A 90-residue minibinder against an anti-anti-sigma factor

The starting design laid its second and third helices, and the loop between them, across a mostly helical face of an anti-anti-sigma factor from Pseudomonadaceae. All structures and binding outcomes here were predicted, not measured.

Target: MFRLDHDSSAQPARMAIVGNLTIYEVRDAHAALLALLEAEERVPAWHLDLAAVEEIDSAGAQLLLALHKHLQQRGVQFAVHGHAAAAEELFELLHLHALLPGERQVPA

Starting binder: MNKEEFIDLLKRFAEVFDEIDKKAVRIIKELIYLLEDYEDEVDPDFVVDMMKYLIDNGPPGGSAEEFKKKYPKEYKKAKELLKKLEKLVQ

The predicted pose of the binder on its target:
């Protein structure tokens, strides 16, 4: 199950992925992300919260990297906020934290 | 791009990490099944980048330099396979 929550009035605006982000969800997740970004074209920065992600696979990782690239190309700031326990192993193995902006928000 | 050859190279990648890093093997096998059953959802360039990351991280907790020192034959083979993957996606 996949849900995309957002608060575009936050500073910076927030989006949160809740539930699963696997091969079974990426098509719906991609569509939801595009709809959100089109509806909020003037937002200059997004924080992505992954704390509520229950499961993620390589297809989910691909989507997150594509989101980063999409926002970067349009000059929109992007930072990941929150750490999904389910995703932590995948992110560490592949150094995905280093590939996504704002990988660490917690000081020391 | 020749999908069958691309997948065969990934199977050879998984063999390189067999006995070295079972998490890497699991991820490579996941990418293979995605390419076989969900190819419209998987970008071959992303898969190549994932193989680069596995080589650069090396065995768990390591680096490319430690990978090369501890497993020189496997490191050499992984680099060779990566070059072949890169040619297939060009």
């Amino acid at each position: 199950m996949f849900r995309l929550d957002h608060d575009s009035s936050a500073q910076p605006a927030r989006m949160a992925i809740v539930g699963n982000l696997t091969i079974y969800e990426v098509r719906d997740a991609h569509a939801a992300l595009l709809a959100l970004l089109e509806a909020e074209e003037r937002v200059p920065a997004w924080h992505l919260d992954l704390a509520a992600v229950e499961e993620i696979d390589s297809a989910g990782a691909q989507l997150l990297l594509a989101l980063h690239k999409h926002l970067q190309q349009r000059g929109v700031q992007f930072a990941v906020h929150g750490h999904a326990a389910a995703a932590e192993e995948l992110f560490e193995l592949l150094h995905l934290h280093a590939l996504l902006p704002g990988e660490r928000q917690v000081p020391a | 791009m020749n999908k069958e050859e691309f997948i065969d190279l990934l199977k050879r990648f998984a063999e390189v990490f067999d006995e070295i890093d079972k998490k890497a093997v699991r991820i490579i096998k996941e990418l293979i099944y995605l390419l076989e059953d969900y190819e419209d959802e998987v970008d071959p360039d992303f898969v190549v980048d994932m193989m680069k990351y596995l080589i650069d991280n090396g065995p768990p907790g390591g680096s490319a330099e430690e990978f090369k020192k501890k497993y020189p034959k496997e490191y050499k083979k992984a680099k060779e396979l990566l070059k072949k993957l890169e040619k297939l996606v060009q």

Binder I27, M50, Y53 and L54 covered a patch formed by target L90, L93, L94 and L99. Binder E30, L31 and L34 gathered around target S58, while K23 and R26 of the binder formed salt bridges with target E89.

Step 1 was F17→V + D40→E + E41→I + Y53→S. Binder F17 and D40 had no lasting contacts, E41 met target I23 and Q62 and paired with R27, and Y53 lay on target L94 and L99. Computed binding went up, and this became the parent sequence, the base for further mutations. In a shifted pose, I41 nestled against target V26, H30 and L63, E40 touched target H30, and S53 hydrogen-bonded to target H95 and the L94 backbone. V17 stayed out of contact, and R26 lost its salt bridge. Burying the isoleucine may have helped, but no mutation was isolated.

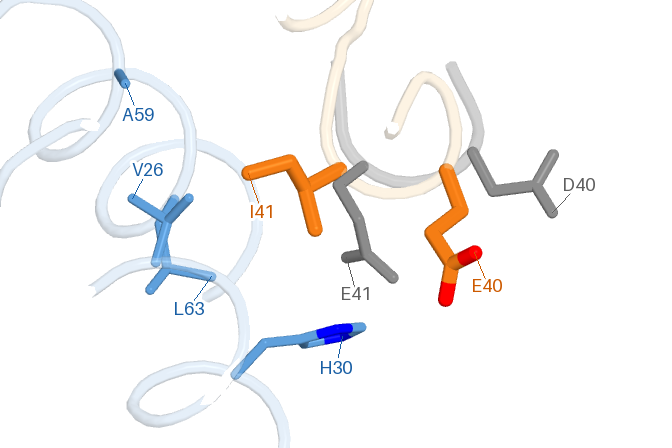
E41→I and D40→E near target V26, H30 and L63, with the old binder overlaid on the new pose, old side chains gray, new ones orange and target residues blue. In every panel, a dashed line is a polar contact in that particular model; the text counts only contacts that most of the models share.

Step 2, S53→L, replaced the serine bonded to target L94 and H95. The variant came out far behind in the prediction. Leucine touched both residues but made neither hydrogen bond, suggesting that a small polar group suited this edge of the leucine patch better.

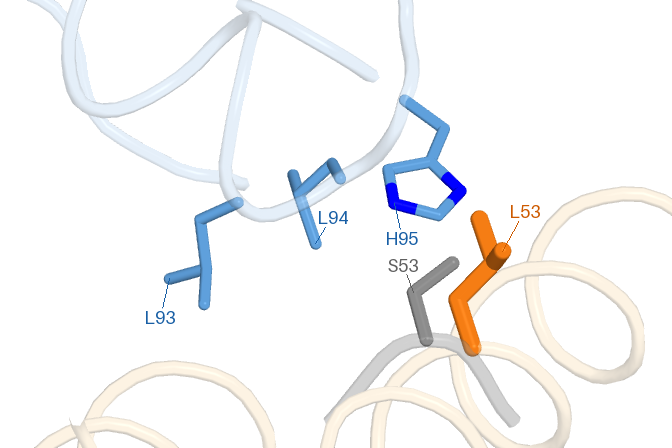
S53→L beside target L93, L94 and H95.

Step 3 made V42→N at a loop position that only grazed target Q62. Computed binding went down. Asparagine was equally peripheral, and the binder gained contacts with target L93 and L99 elsewhere, so the contacts did not explain the drop.

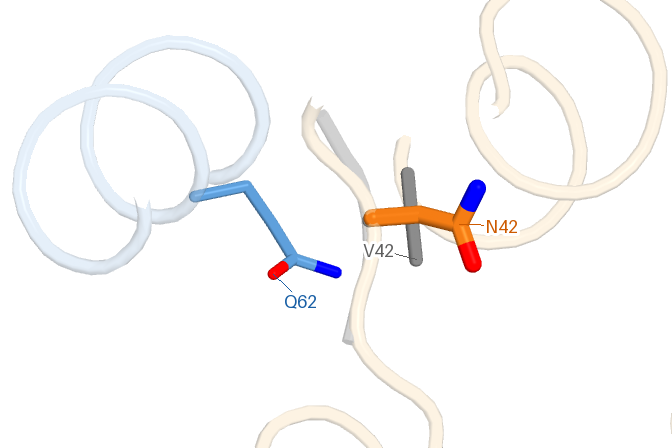
V42→N beside target Q62.

Step 4 combined Y33→A + L34→V + I41→S + D56→Q. Y33 had engaged target I23 and R27, L34 target A59 and Q62, and I41 target V26, H30 and L63, while D56 brushed target H95. By the model, the result was much less likely to bind. A33 scarcely reached target I23, and V34 sat on target I23 and A59. S41 hydrogen-bonded to target H30, as did Q56 to target H95. The new polar bonds probably could not repay the nonpolar packing given up by smaller side chains.

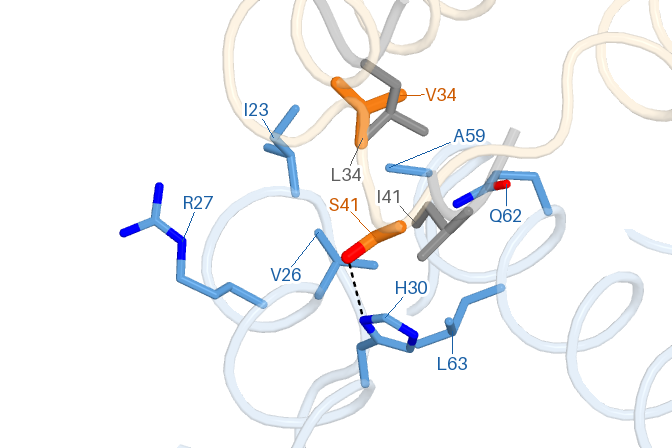
I41→S and L34→V among target I23, V26, H30, A59, Q62 and L63.

In step 5, E30→K + L34→Y + I41→N + V42→Y changed the glutamate bonded to target S58, the leucine on target A59, the isoleucine on target V26 and L63, and the valine near target Q62. Computed binding fell steeply. The model could not place the binder reliably, leaving no contacts to interpret. Lysine might seem a natural partner for nearby target D57, but its own effect could not be separated out.

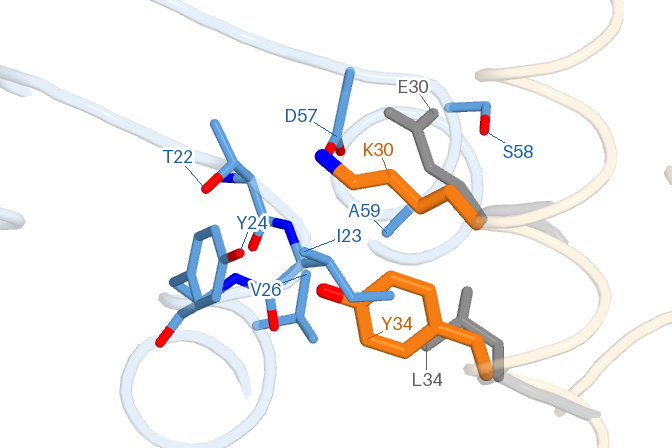
E30→K and L34→Y overlaid on the parent pose, near target I23, D57, S58 and A59.

Step 6 was L31→F + I41→M + D43→F + N57→R. L31 had rested on target S58 and Q62, and I41 on target V26, H30 and L63. D43 had a salt bridge to target K69, and N57 hydrogen bonds to target L93 and H95. The set was predicted to destabilize the complex greatly. F31 kept the same neighbours, M41 lost target V26, F43 lay against target L65, A66 and K69, and R57 merely touched target L93. Trading a charge pair and hydrogen bonds for bulk was a plausible cost.

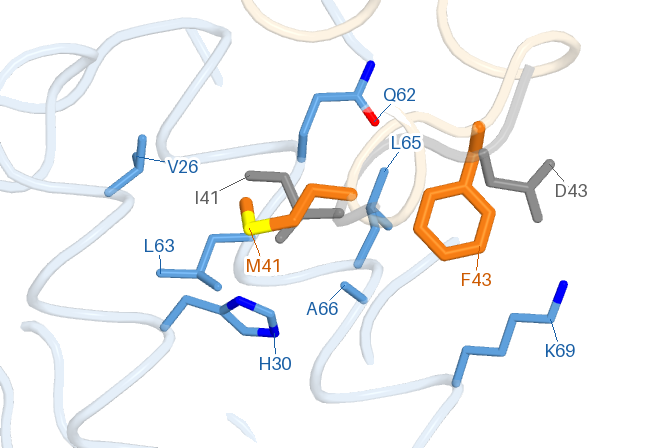
I41→M and D43→F with target H30, L63, L65, A66 and K69.

Step 7, D56→E, lengthened an acid that hardly reached target H95. Computed binding was essentially unchanged, and the mutation was not kept. Glutamate did hydrogen-bond to that histidine, but a bond at the rim may gain little over bonding to water.

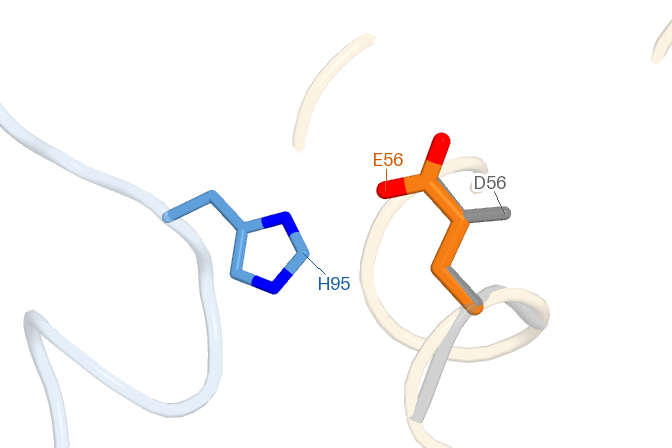
D56→E beside target H95.

Step 8 brought Y33→V + I41→M + F46→Q + M50→N. Y33 had contacted target I23 and R27, I41 the site around target V26, F46 target L65, and M50 target Q62, L94 and L96. This variant finished well behind in the prediction. M41 and Q46 retained their partners, but V33 lost the hydrogen bond to target R27, N50 kept only target L94, and binder Y38 let go of target H30. Placing two amides against target leucines may have contributed.

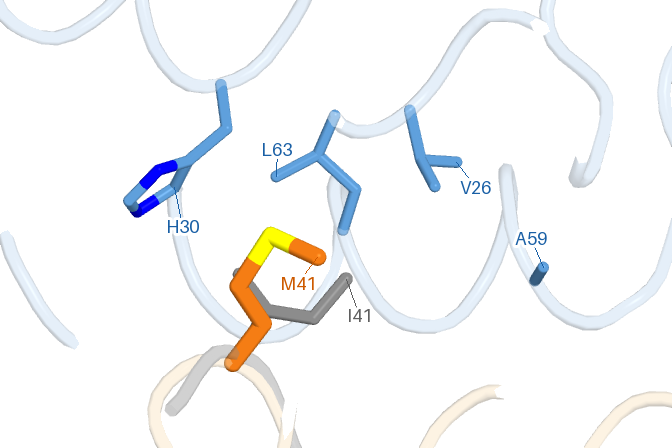
I41→M among target V26, H30, A59 and L63.

Step 9 tried V47→L in the third helix, where valine skimmed target Q62. The model made this variant less likely to bind. Leucine remained marginal, and the backbone of binder D43 gained a hydrogen bond to target Q62, so the interface offered no clear reason.

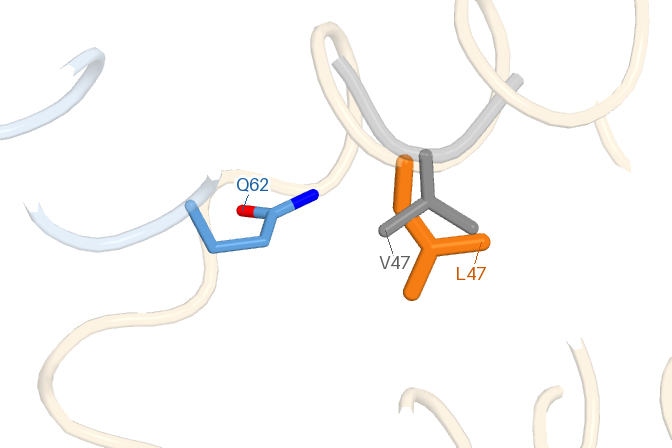
V47→L near target Q62.

Step 10 was E30→I + L34→F + Y38→F + V42→R. E30 and L34 had covered target D57, S58, A59 and Q62, and V42 was peripheral. Y38 had lain on target V26, R27 and H30, hydrogen-bonding to the histidine. Computed binding dropped sharply, and no dependable pose emerged. Crowding near target A59 or the loss of hydrogen-bonding groups could have been responsible.

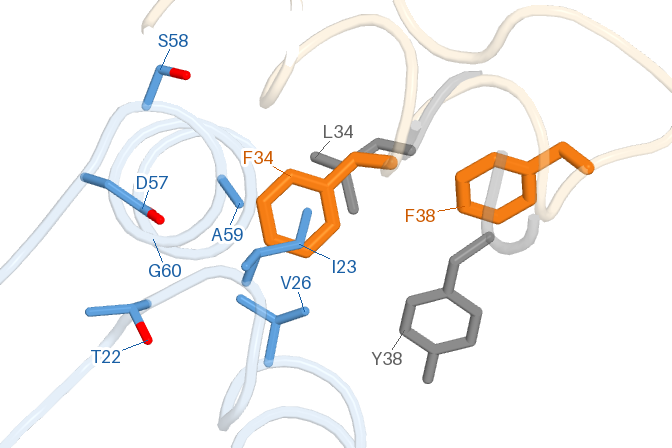
L34→F and Y38→F overlaid on the parent pose, near target I23, V26, S58 and A59.

Step 11, M50→I, altered the methionine spanning target Q62, L94 and L96. It came out about level in the prediction, so the parent sequence stayed. Isoleucine only just reached target Q62 and L94, but new contacts from binder I27 and D49 to target L93 and L99 may have compensated.

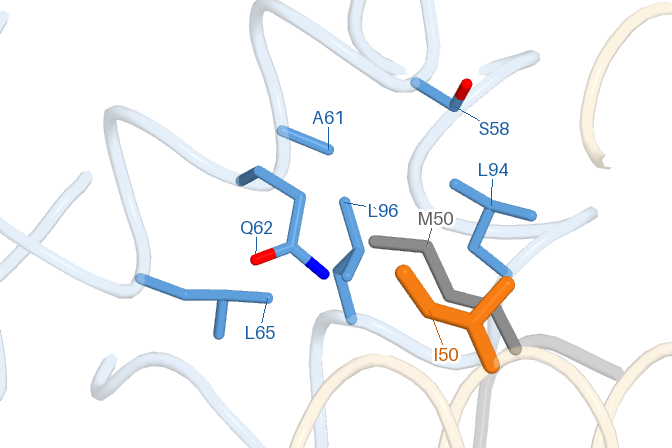
M50→I with target Q62, L65, L94 and L96.

Step 12 made L31→Y at the leucine resting on target S58 and Q62. It was predicted to destabilize the complex severely. Tyrosine kept only target S58, and the backbone of binder I27 lost its hydrogen bond to that serine. The same bond had vanished in the variant containing F31, suggesting that an aromatic ring was too bulky here.

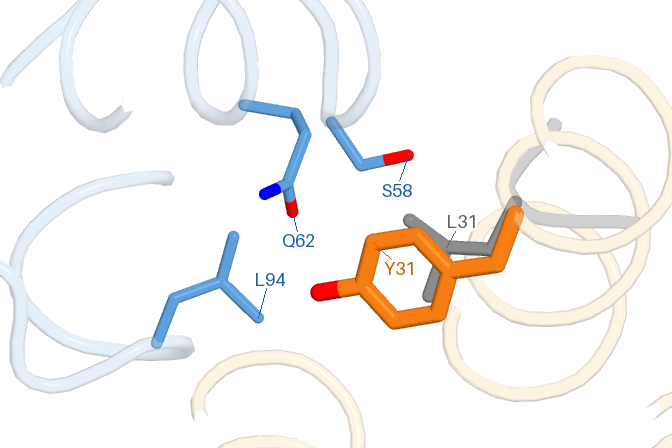
L31→Y near target S58, Q62 and L94.

Step 13, D43→T, replaced the aspartate paired with target K69. The binder became far less likely to bind, by the model, and its placement was uncertain. This single mutation implied that the salt bridge, or aspartate's influence on the loop's shape, mattered considerably.

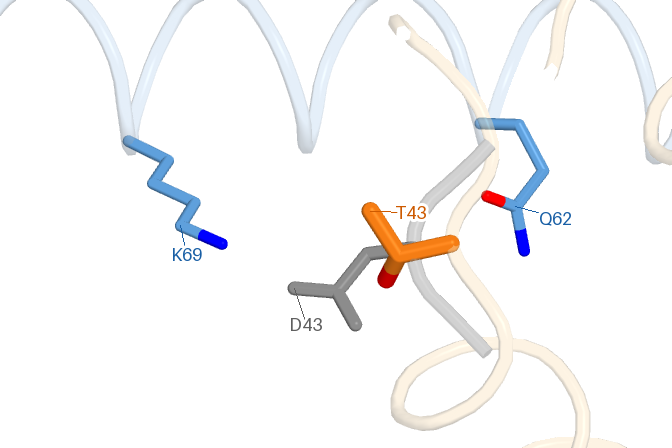
D43→T overlaid on the parent pose, near target Q62 and K69.

Step 14 combined I27→K + Y33→F + F46→L + L54→M. I27 had touched target S58 and L94, Y33 target I23 and R27, F46 target L65, and L54 target L94. Computed binding went down a long way, with no trustworthy arrangement of the chains. Putting a lysine charge against the leucine patch was one likely problem, though any of the four could have contributed.

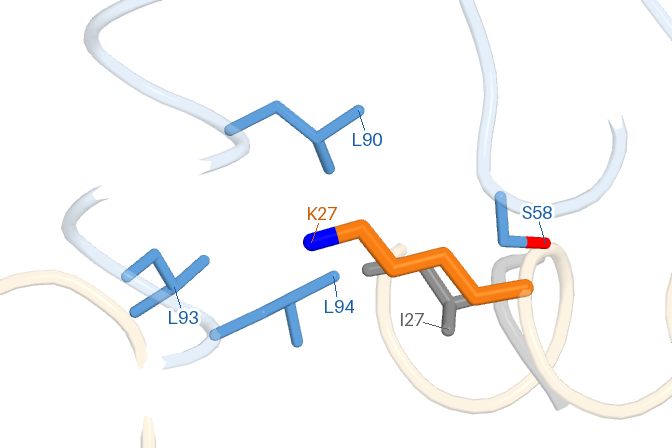
I27→K with target S58, L90, L93 and L94.

Step 15 was E30→P, in the second helix. The glutamate had hydrogen-bonded to target S58 while sitting close to the negative charge of target D57. The variant came out ahead in the prediction and became the parent sequence. Proline rested on target D57 without those bonds, binder I27 regained target L93, and the backbone of binder D43 bonded to target Q62. Relief of charge repulsion by a compact residue probably outweighed proline's usual cost in a helix. Lysine and isoleucine had also removed the acid, but were larger and came with other mutations.

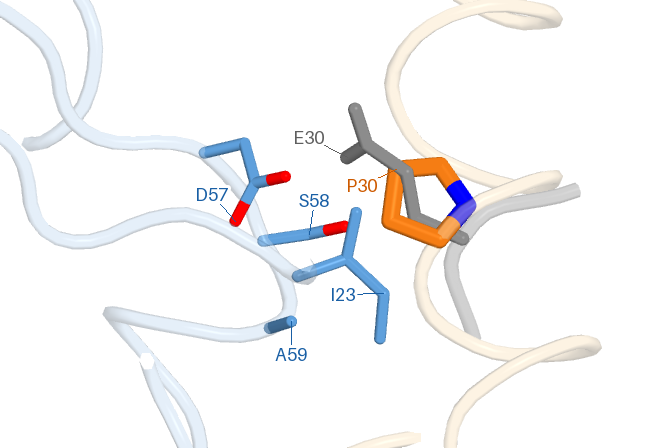
E30→P beside target I23, D57, S58 and A59.

Step 16, L31→Q, changed the neighbouring leucine that lay on target S58 and Q62. It was predicted to stabilize the complex and was kept. Glutamine preserved both contacts and added hydrogen bonds to both side chains and the target S58 backbone. Binder R26 also gained a backbone bond to that serine, although S53 lost hold of target L94. A flexible amide apparently matched these polar partners better than leucine or an aromatic ring.

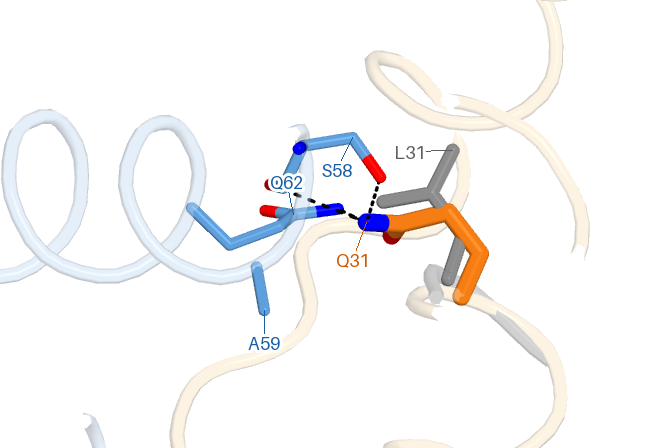
L31→Q beside target S58, A59 and Q62.

That design was the best overall, far ahead of the start in the prediction, and carried F17→V + E30→P + L31→Q + D40→E + E41→I + Y53→S.

Final binder: MNKEEFIDLLKRFAEVVDEIDKKAVRIIKPQIYLLEDYEEIVDPDFVVDMMKSLIDNGPPGGSAEEFKKKYPKEYKKAKELLKKLEKLVQ

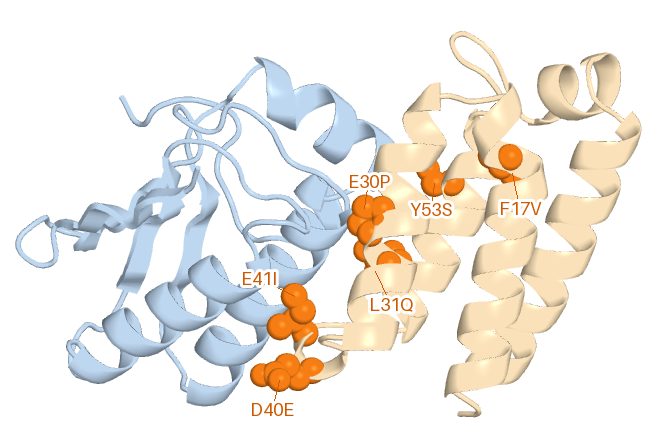
The final complex, with the target pale blue, the binder pale orange and side chains that differ from the start as orange spheres.

Overall, the predictions favored a polar centre flanked by nonpolar packing. At the centre, that meant a compact, uncharged residue at binder position 30 beside target D57, and an amide at binder position 31 to bond with target S58 and Q62. On one flank, binder Y33, L34, Y38 and I41 supplied aromatic and aliphatic surface for target I23, V26, H30 and L63. On the other, hydrophobic binder I27, F46 and M50 covered the leucines around target L94, with isoleucine tolerated in place of the methionine. Support for both flanks came mostly from combined mutations.

Single mutations pointed more directly to keeping an acid at binder position 43 for target K69, and a small hydrogen-bonding residue at binder position 53. The predictions argued against an aromatic at binder position 31, against assuming that peripheral binder V42 and V47 could be changed freely and, less certainly, against shrinking the packing residues or making them polar.